Biochemist: The target is a DUF736 domain-containing protein from Hyphomicrobiales, with this sequence: MAVIGEFTTSGNTILGTVRTLTVGFKARLNPIDRTSRDAPDFRVMSGTAEVGAAWKSTSSDGEPYISVKLDDPSFPAPITAALWPSETDGDYALVWSRQKRDG

The starting minibinder is: GLREAIRAFNKALREFQRYVADFFRRNASKNLSAEVIADNIAWGAAMFRRKVRKILRKWREQQ

The predicted pose of the binder on its target:
């Protein structure tokens, strides 16, 4: 697992930076209306580029987080991560983990 | 002290109440499933619980 970003809440948006060895960009999570269980709660933007989506979720232990999927043609693979609340209200750490392959 | 802890708790409770009200206001015209509604409320409740734990931790550090 690795922390690949730090985010803060500004009004209805969550904004911050994503930084890995080869990728670095500013990102904003813009709220959208969820219409189904699979629909995201946020669209992830970097400038005018839509680079992903995010979902409000809770862990098996009941801890709140935001599930984030980032994908762009310049990425060798999608980035799957989670925003975990930090000690400061409204702040999050973006934590990456290697995802298991589907079935 | 105790007065600070109570004020912080009341603030956290008002924030959760606002979250619930805003969720229903924004989605008043939608036909959301019980599961979607429950999931959104549960997330808000988990955020509230997290804030309560922080308030108690701070208060204990001040004793």
């Amino acid at each position: 697992m690795a922390v690949i970003g730090e985010f803060t809440t500004s009004g209805n948006t969550i904004l911050g930076t994503v930084r890995t060895l080869t990728v670095g960009f500013k990102a904003r999570l813009n709220p959208i209306d969820r219409t189904s269980r699979d629909a995201p709660d946020f669209r992830v933007m970097s400038g005018t580029a839509e680079v992903g989506a995010a979902w409000k979720s809770t862990s098996s232990d009941g801890e709140p987080y935001i599930s984030v999927k980032l994908d762009d043609p310049s990425f060798p693979a999608p980035i799957t991560a989670a925003l975990w609340p930090s000690e400061t209200d409204g702040d999050y750490a973006l934590v990456w983990s290697r995802q298991k392959r589907d079935g | 002290g105790l007065r600070e802890a109570i004020r912080a708790f009341n603030k956290a409770l008002r924030e959760f109440q606002r979250y619930v009200a805003d969720f229903f206001r924004r989605n008043a015209s939608k036909n959301l499933s019980a599961e979607v509604i429950a999931d959104n409320i549960a997330w808000g409740a988990a955020m509230f619980r997290r804030k309560v734990r922080k308030i108690l931790r701070k208060w204990r550090e001040q004793q």

Structural biologist: All structures and outcomes here are computed predictions rather than measurements.

Biochemist: What does R50Q+K54E do in the binder's second helix?

Structural biologist: R50 hydrogen-bonds to the backbone of target P85 and S86, while K54 bonds to E87's backbone and pairs with D89. The variant is a poorer predicted binder. Q50 rests on the target's P64 and P85 without those bonds, and E54 sits near E87, probably adding repulsion.

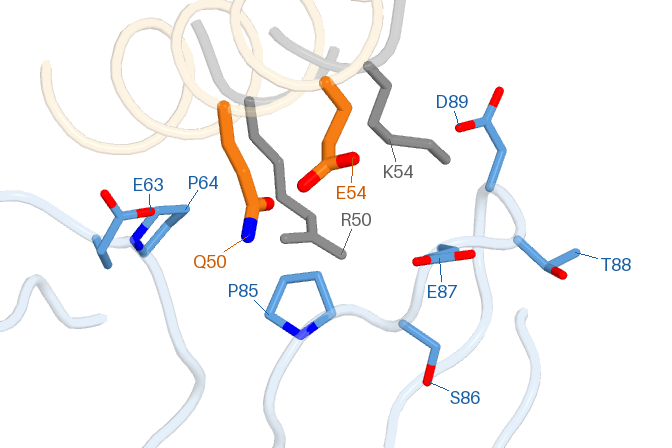
R50Q+K54E near target P85, S86, E87 and D89, with old side chains gray, new ones orange and target residues blue. Dashes in these pictures mark polar contacts in a single prediction; the text counts only contacts that most of the models share.

Biochemist: And D39F+R50Y?

Structural biologist: D39, also in the second helix, forms a salt bridge with target R37, and R50 holds the P85–S86 backbone. This comes out behind in the prediction. Y50 keeps those backbone bonds, F39 lies against target K56, and new polar contacts appear elsewhere. Losing the charges may matter, but neither mutation is isolated.

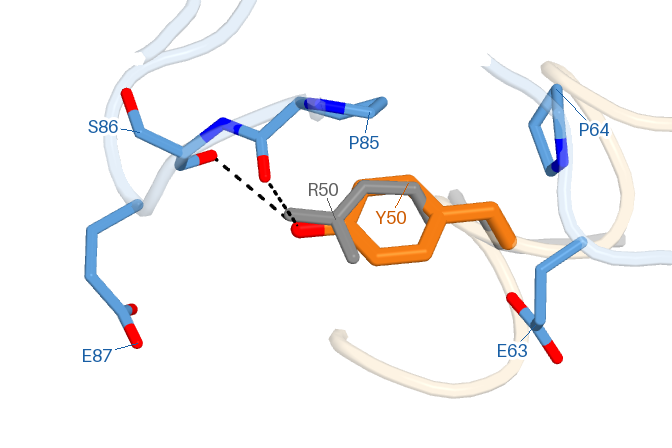
R50Y beside target P64, P85 and S86.

Biochemist: What about R53T, further along that helix?

Structural biologist: R53 pairs with target E63. The prediction is essentially unchanged. T53 makes no lasting contact, so that salt bridge seems dispensable.

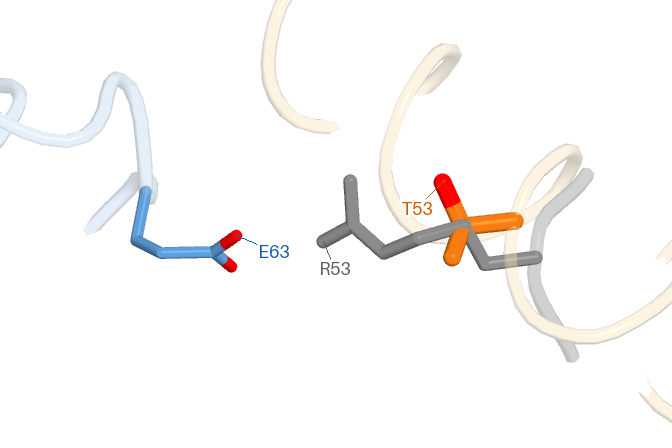
R53T and target E63.

Biochemist: How does N27G+L32F fare?

Structural biologist: N27 in the first helix and L32 in the connecting loop only graze target R34. The result is a predicted tie. G27 loses touch, while F32 settles against the target's R34 and T35 with no apparent net benefit.

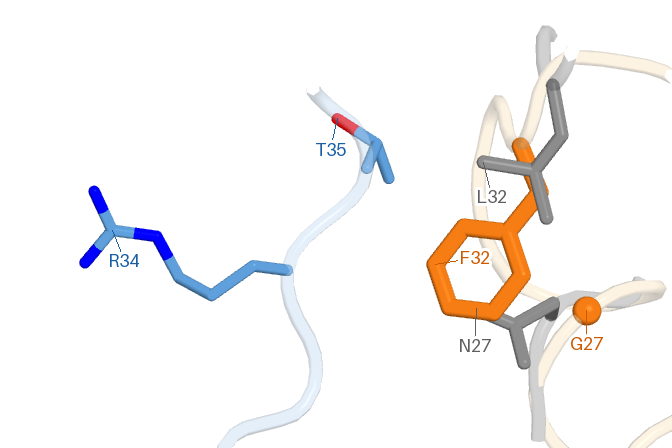
N27G+L32F near target R34 and T35.

Biochemist: What happens with W43N+M47L in the second helix?

Structural biologist: W43 lies against target K56, S57, P64 and I66 and hydrogen-bonds to the backbone of S57 and Y65. M47 covers the target's P64 and P85. This is a large predicted loss, and the binder can no longer be placed reliably. I suspect the missing aromatic ring, although both residues change together.

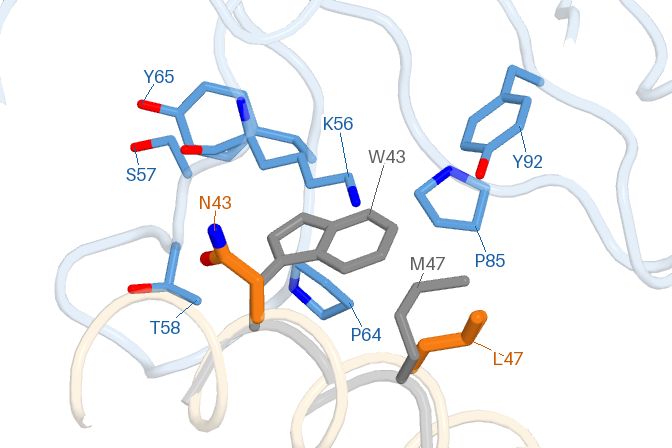
W43N+M47L laid onto the earlier pose, near target K56, S57, P64 and P85.

Biochemist: And V36M, early in that helix?

Structural biologist: V36 leans on target R37. The variant comes out level in the prediction. M36 also reaches the target's R34 and S36, but binder K30 and E35 lose their contacts, perhaps cancelling any benefit.

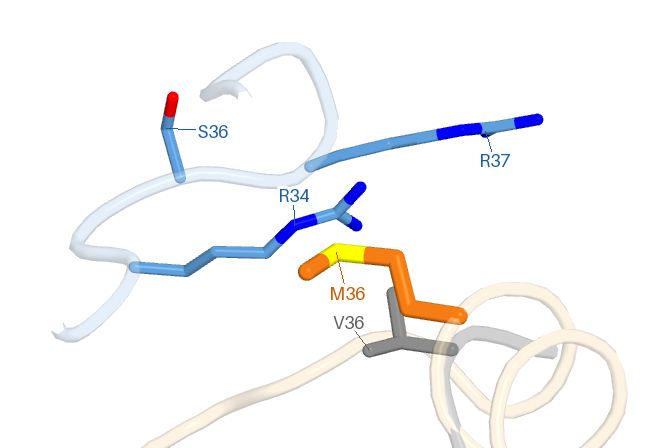
V36M with target R34, S36 and R37.

Biochemist: What does R53K do?

Structural biologist: It replaces the arginine paired with target E63, and is expected to make little difference. Lysine keeps the charge and the bridge, while binder contacts with target D33 rearrange.

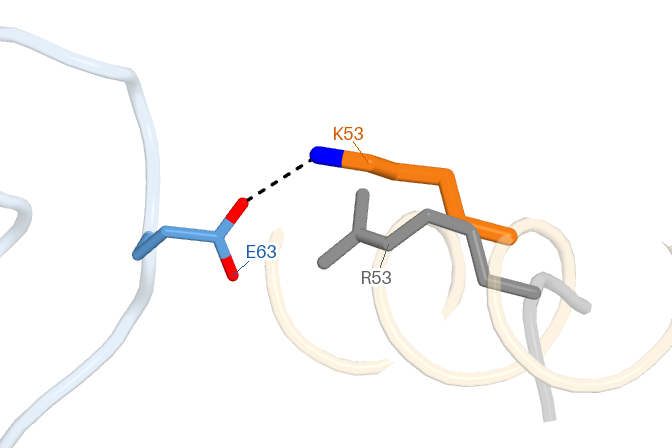
R53K and target E63.

Biochemist: How about R50M+K51Y?

Structural biologist: R50 bonds to the target's P85–S86 backbone, and neighboring K51 brushes D89. Predicted binding stays about the same. M50 lies on target P64 and P85, and Y51 on D89. The added packing may offset the lost hydrogen bonds.

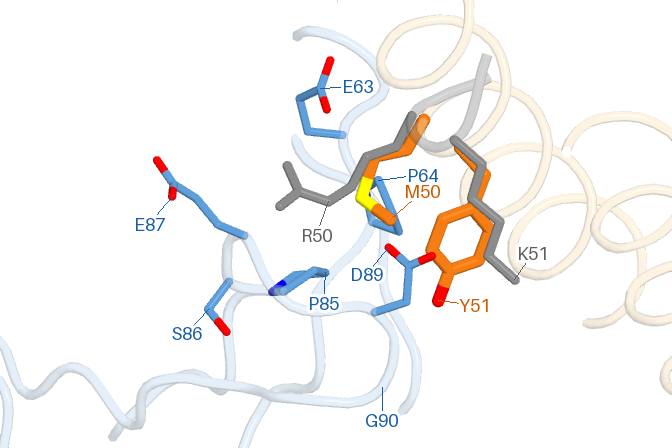
R50M+K51Y near target P64, P85 and D89.

Biochemist: And W43Y+M47I?

Structural biologist: W43 spans the target's strands around K56 and P64, and M47 covers P64 and P85. The prediction holds steady. Y43 retains target K56, S57 and P64, though not I66 or the backbone bonds, and I47 retains P64. An aromatic ring with a hydrophobic neighbor appears sufficient.

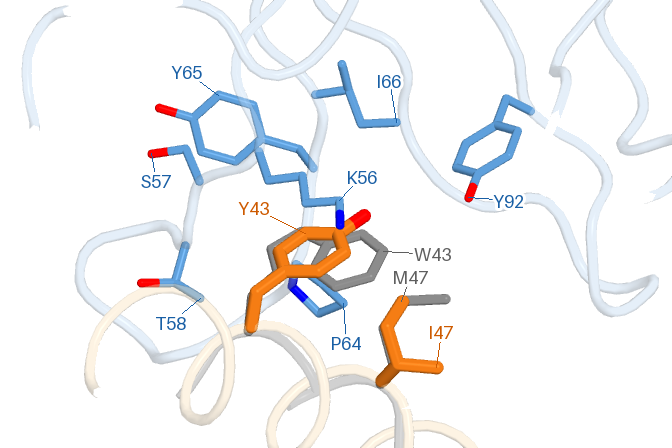
W43Y+M47I near target K56, S57 and P64.

Biochemist: What about N40G, in the second helix?

Structural biologist: N40 just skims target R34 and D41. The mutation is neutral in the prediction. Glycine has no stable contact, suggesting asparagine contributes little in this design.

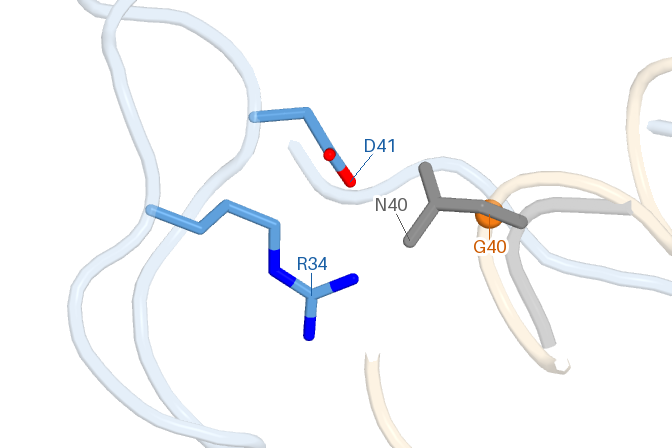
N40G near target R34 and D41.

Biochemist: What does M47A do?

Structural biologist: M47 rests on the target's P64 and P85. The mutation is expected to hurt. Alanine scarcely reaches P64, so those proline rings probably favor a larger nonpolar partner.

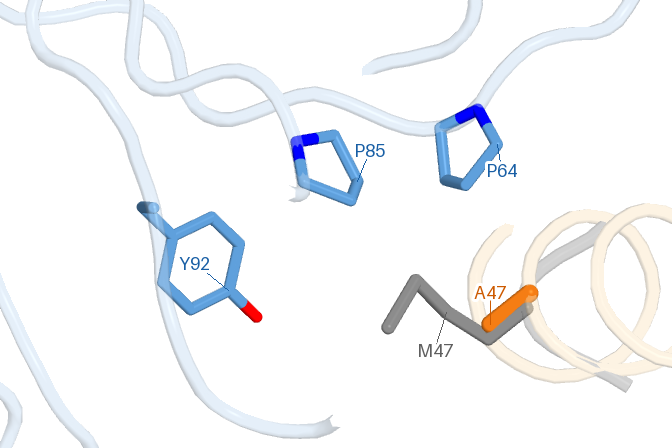
M47A near target P64, P85 and Y92.

Biochemist: And W43D+A46S?

Structural biologist: W43 covers the target's K56–P64 patch, and A46, a helical turn away, sits against P64. This is a much poorer predicted binder, with no dependable placement on the target. Swapping the ring for a small charged group is the likely cause, though serine may contribute.

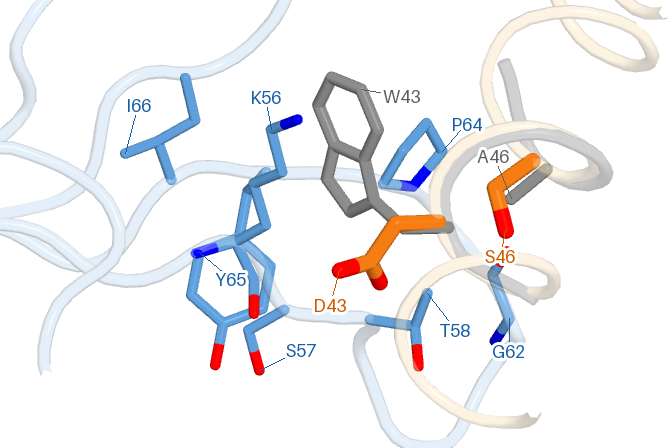
W43D+A46S laid onto the earlier pose, near target K56, P64 and I66.

Biochemist: How does K30V+A42S fare?

Structural biologist: K30, in the loop, pairs with target D33, while A42, in the second helix, has no regular partner. This is a predicted gain and becomes the best design so far, the first change carried forward. V30 lies against target R34, S42 grazes T58, and binder N40 bonds to target D41. Binder E35 and D39 let go of target R37, and W43 loses its S57 backbone bond. The binder may sit more favorably, but neither mutation can be credited alone.

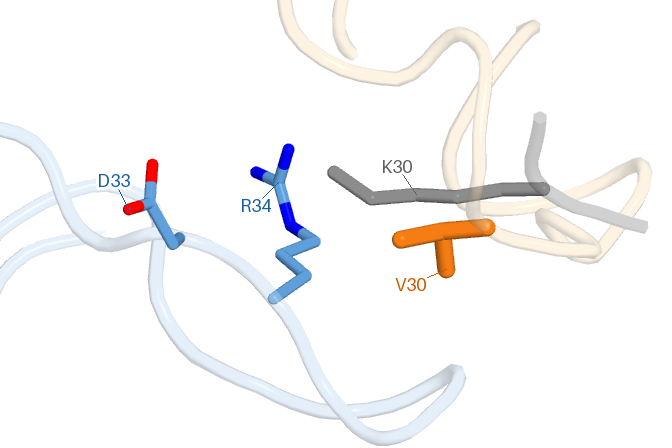
K30V near target D33 and R34.

Biochemist: What does D39N do on that background?

Structural biologist: D39 now only brushes target K56. The variant comes out ahead in the prediction and becomes the best design so far. N39 is just as loosely engaged, but binder S42 gains a hydrogen bond to target T58, and binder R57 a salt bridge with E87. The benefit may be indirect, since the local contact doesn't explain it.

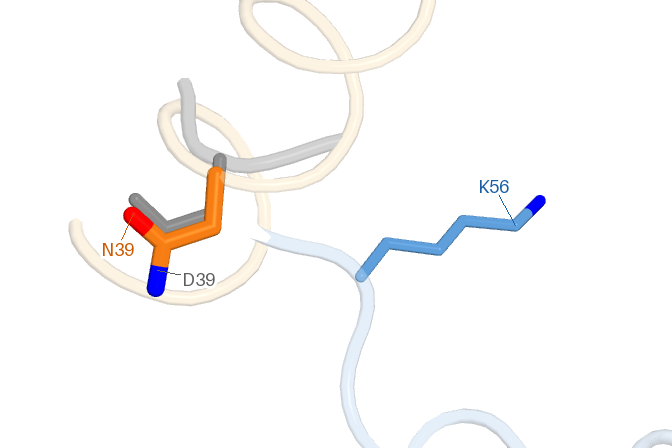
D39N and target K56.

Biochemist: And N31H, in the loop?

Structural biologist: N31 hydrogen-bonds through its backbone to target R37. The outcome is a predicted draw. H31 only skims R37, so that bond seems to matter little.

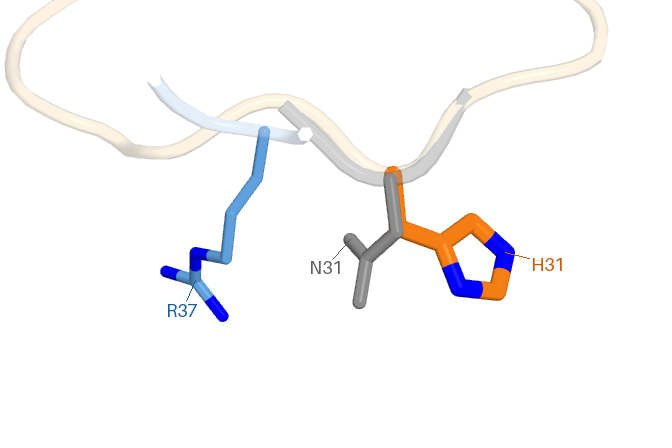
N31H and target R37.

Biochemist: What about A46M?

Structural biologist: A46 sits against target P64. The variant is a poorer predicted binder. M46 adds target G62, and binder M47 regains P85, but binder S33 loses contacts with R37 and S42 loses its bond to T58. The extra bulk probably nudges the binder out of position.

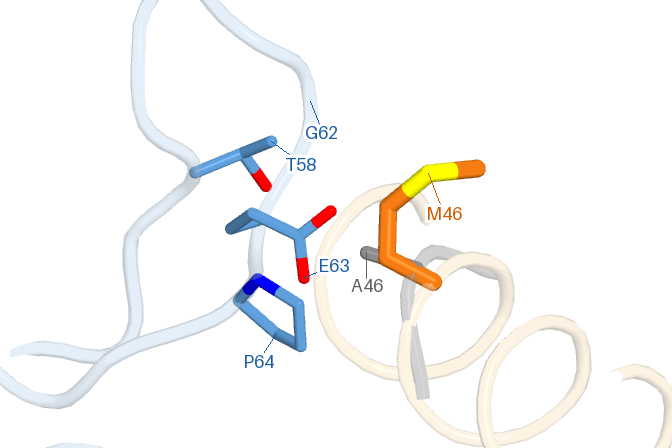
A46M near target T58, G62 and P64.

Biochemist: What happens with R49N+R50D?

Structural biologist: These arginines bond to the target's backbone, R49 at G62 and R50 at P85 and S86. The pair is a predicted loss. N49 loses contact, D50 rests on target P64 close to E63, and binder K54 gives up its bridge to D89. Lost bonds and repulsion between acids plausibly both contribute.

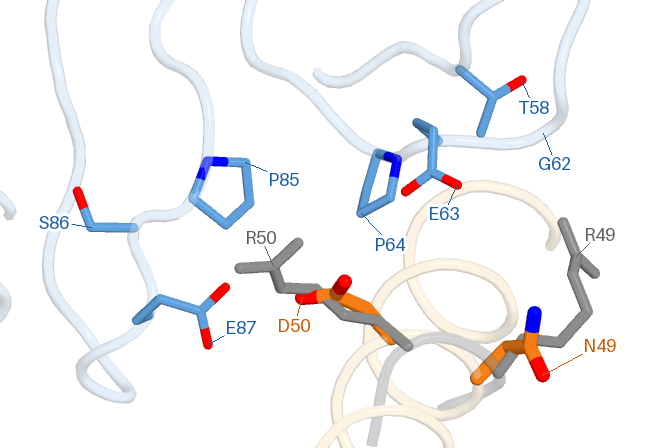
R49N+R50D near target G62, E63, P64 and P85.

Biochemist: And L32V?

Structural biologist: L32 lightly touches the target's loop at R34, S36 and R37. The prediction hardly moves. V32 still skims R34 and R37, consistent with a tolerant, peripheral position.

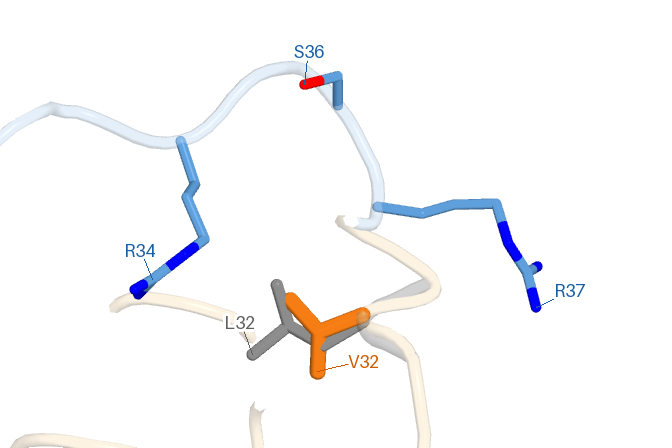
L32V near target R34, S36 and R37.

Biochemist: How does M47Q+R50H fare?

Structural biologist: M47 lies on target P64, and R50 bonds to the P85–S86 backbone. The variant comes out far behind in the prediction. Q47 keeps P64 and bonds to target Y92, but H50 makes only glancing contact, and the binder's links from S42 to T58 and from R57 to E87 disappear. A more polar residue on the proline and a shorter reach at 50 may both be costly.

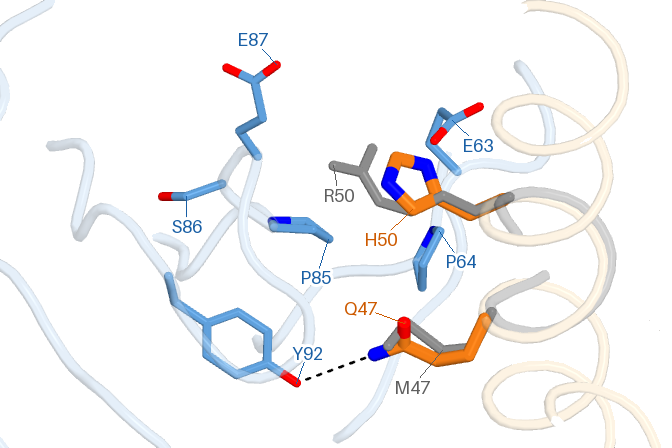
M47Q+R50H near target P64, P85, S86 and Y92.

Biochemist: Which design is best overall?

Structural biologist: The one carrying K30V+A42S+D39N, a much better predicted binder than the start, with a confidently modelled interface: GLREAIRAFNKALREFQRYVADFFRRNASVNLSAEVIANNISWGAAMFRRKVRKILRKWREQQ

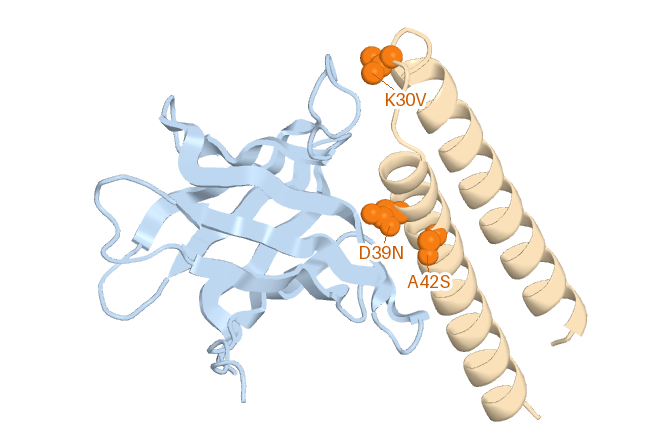
The final complex, with the target pale blue, the binder pale orange and side chains that differ from the start as orange spheres.

Biochemist: So what does this target want from a binder?

Structural biologist: The predictions favor a nonpolar center on the binder's second helix, facing target K56, S57 and P64. That means an aromatic residue at 43, a small one at 46, and a sizable hydrophobic one at 47.

Beside it, they favor keeping binder R49 and R50 against the target's backbone, and K54 and R57 toward acidic E87 and D89. M50 is tolerated alongside Y51, and position 53 is forgiving. Binder V30 with S42, plus N39, gives the predicted gains, while the substitutions at 27, 31, 32, 36 and 40 change little.

The predictions argue against small polar residues at 43, bulk at 46, alanine at 47, and acids at 50 or 54, though the evidence for 43, 50 and 54 comes only from paired mutations.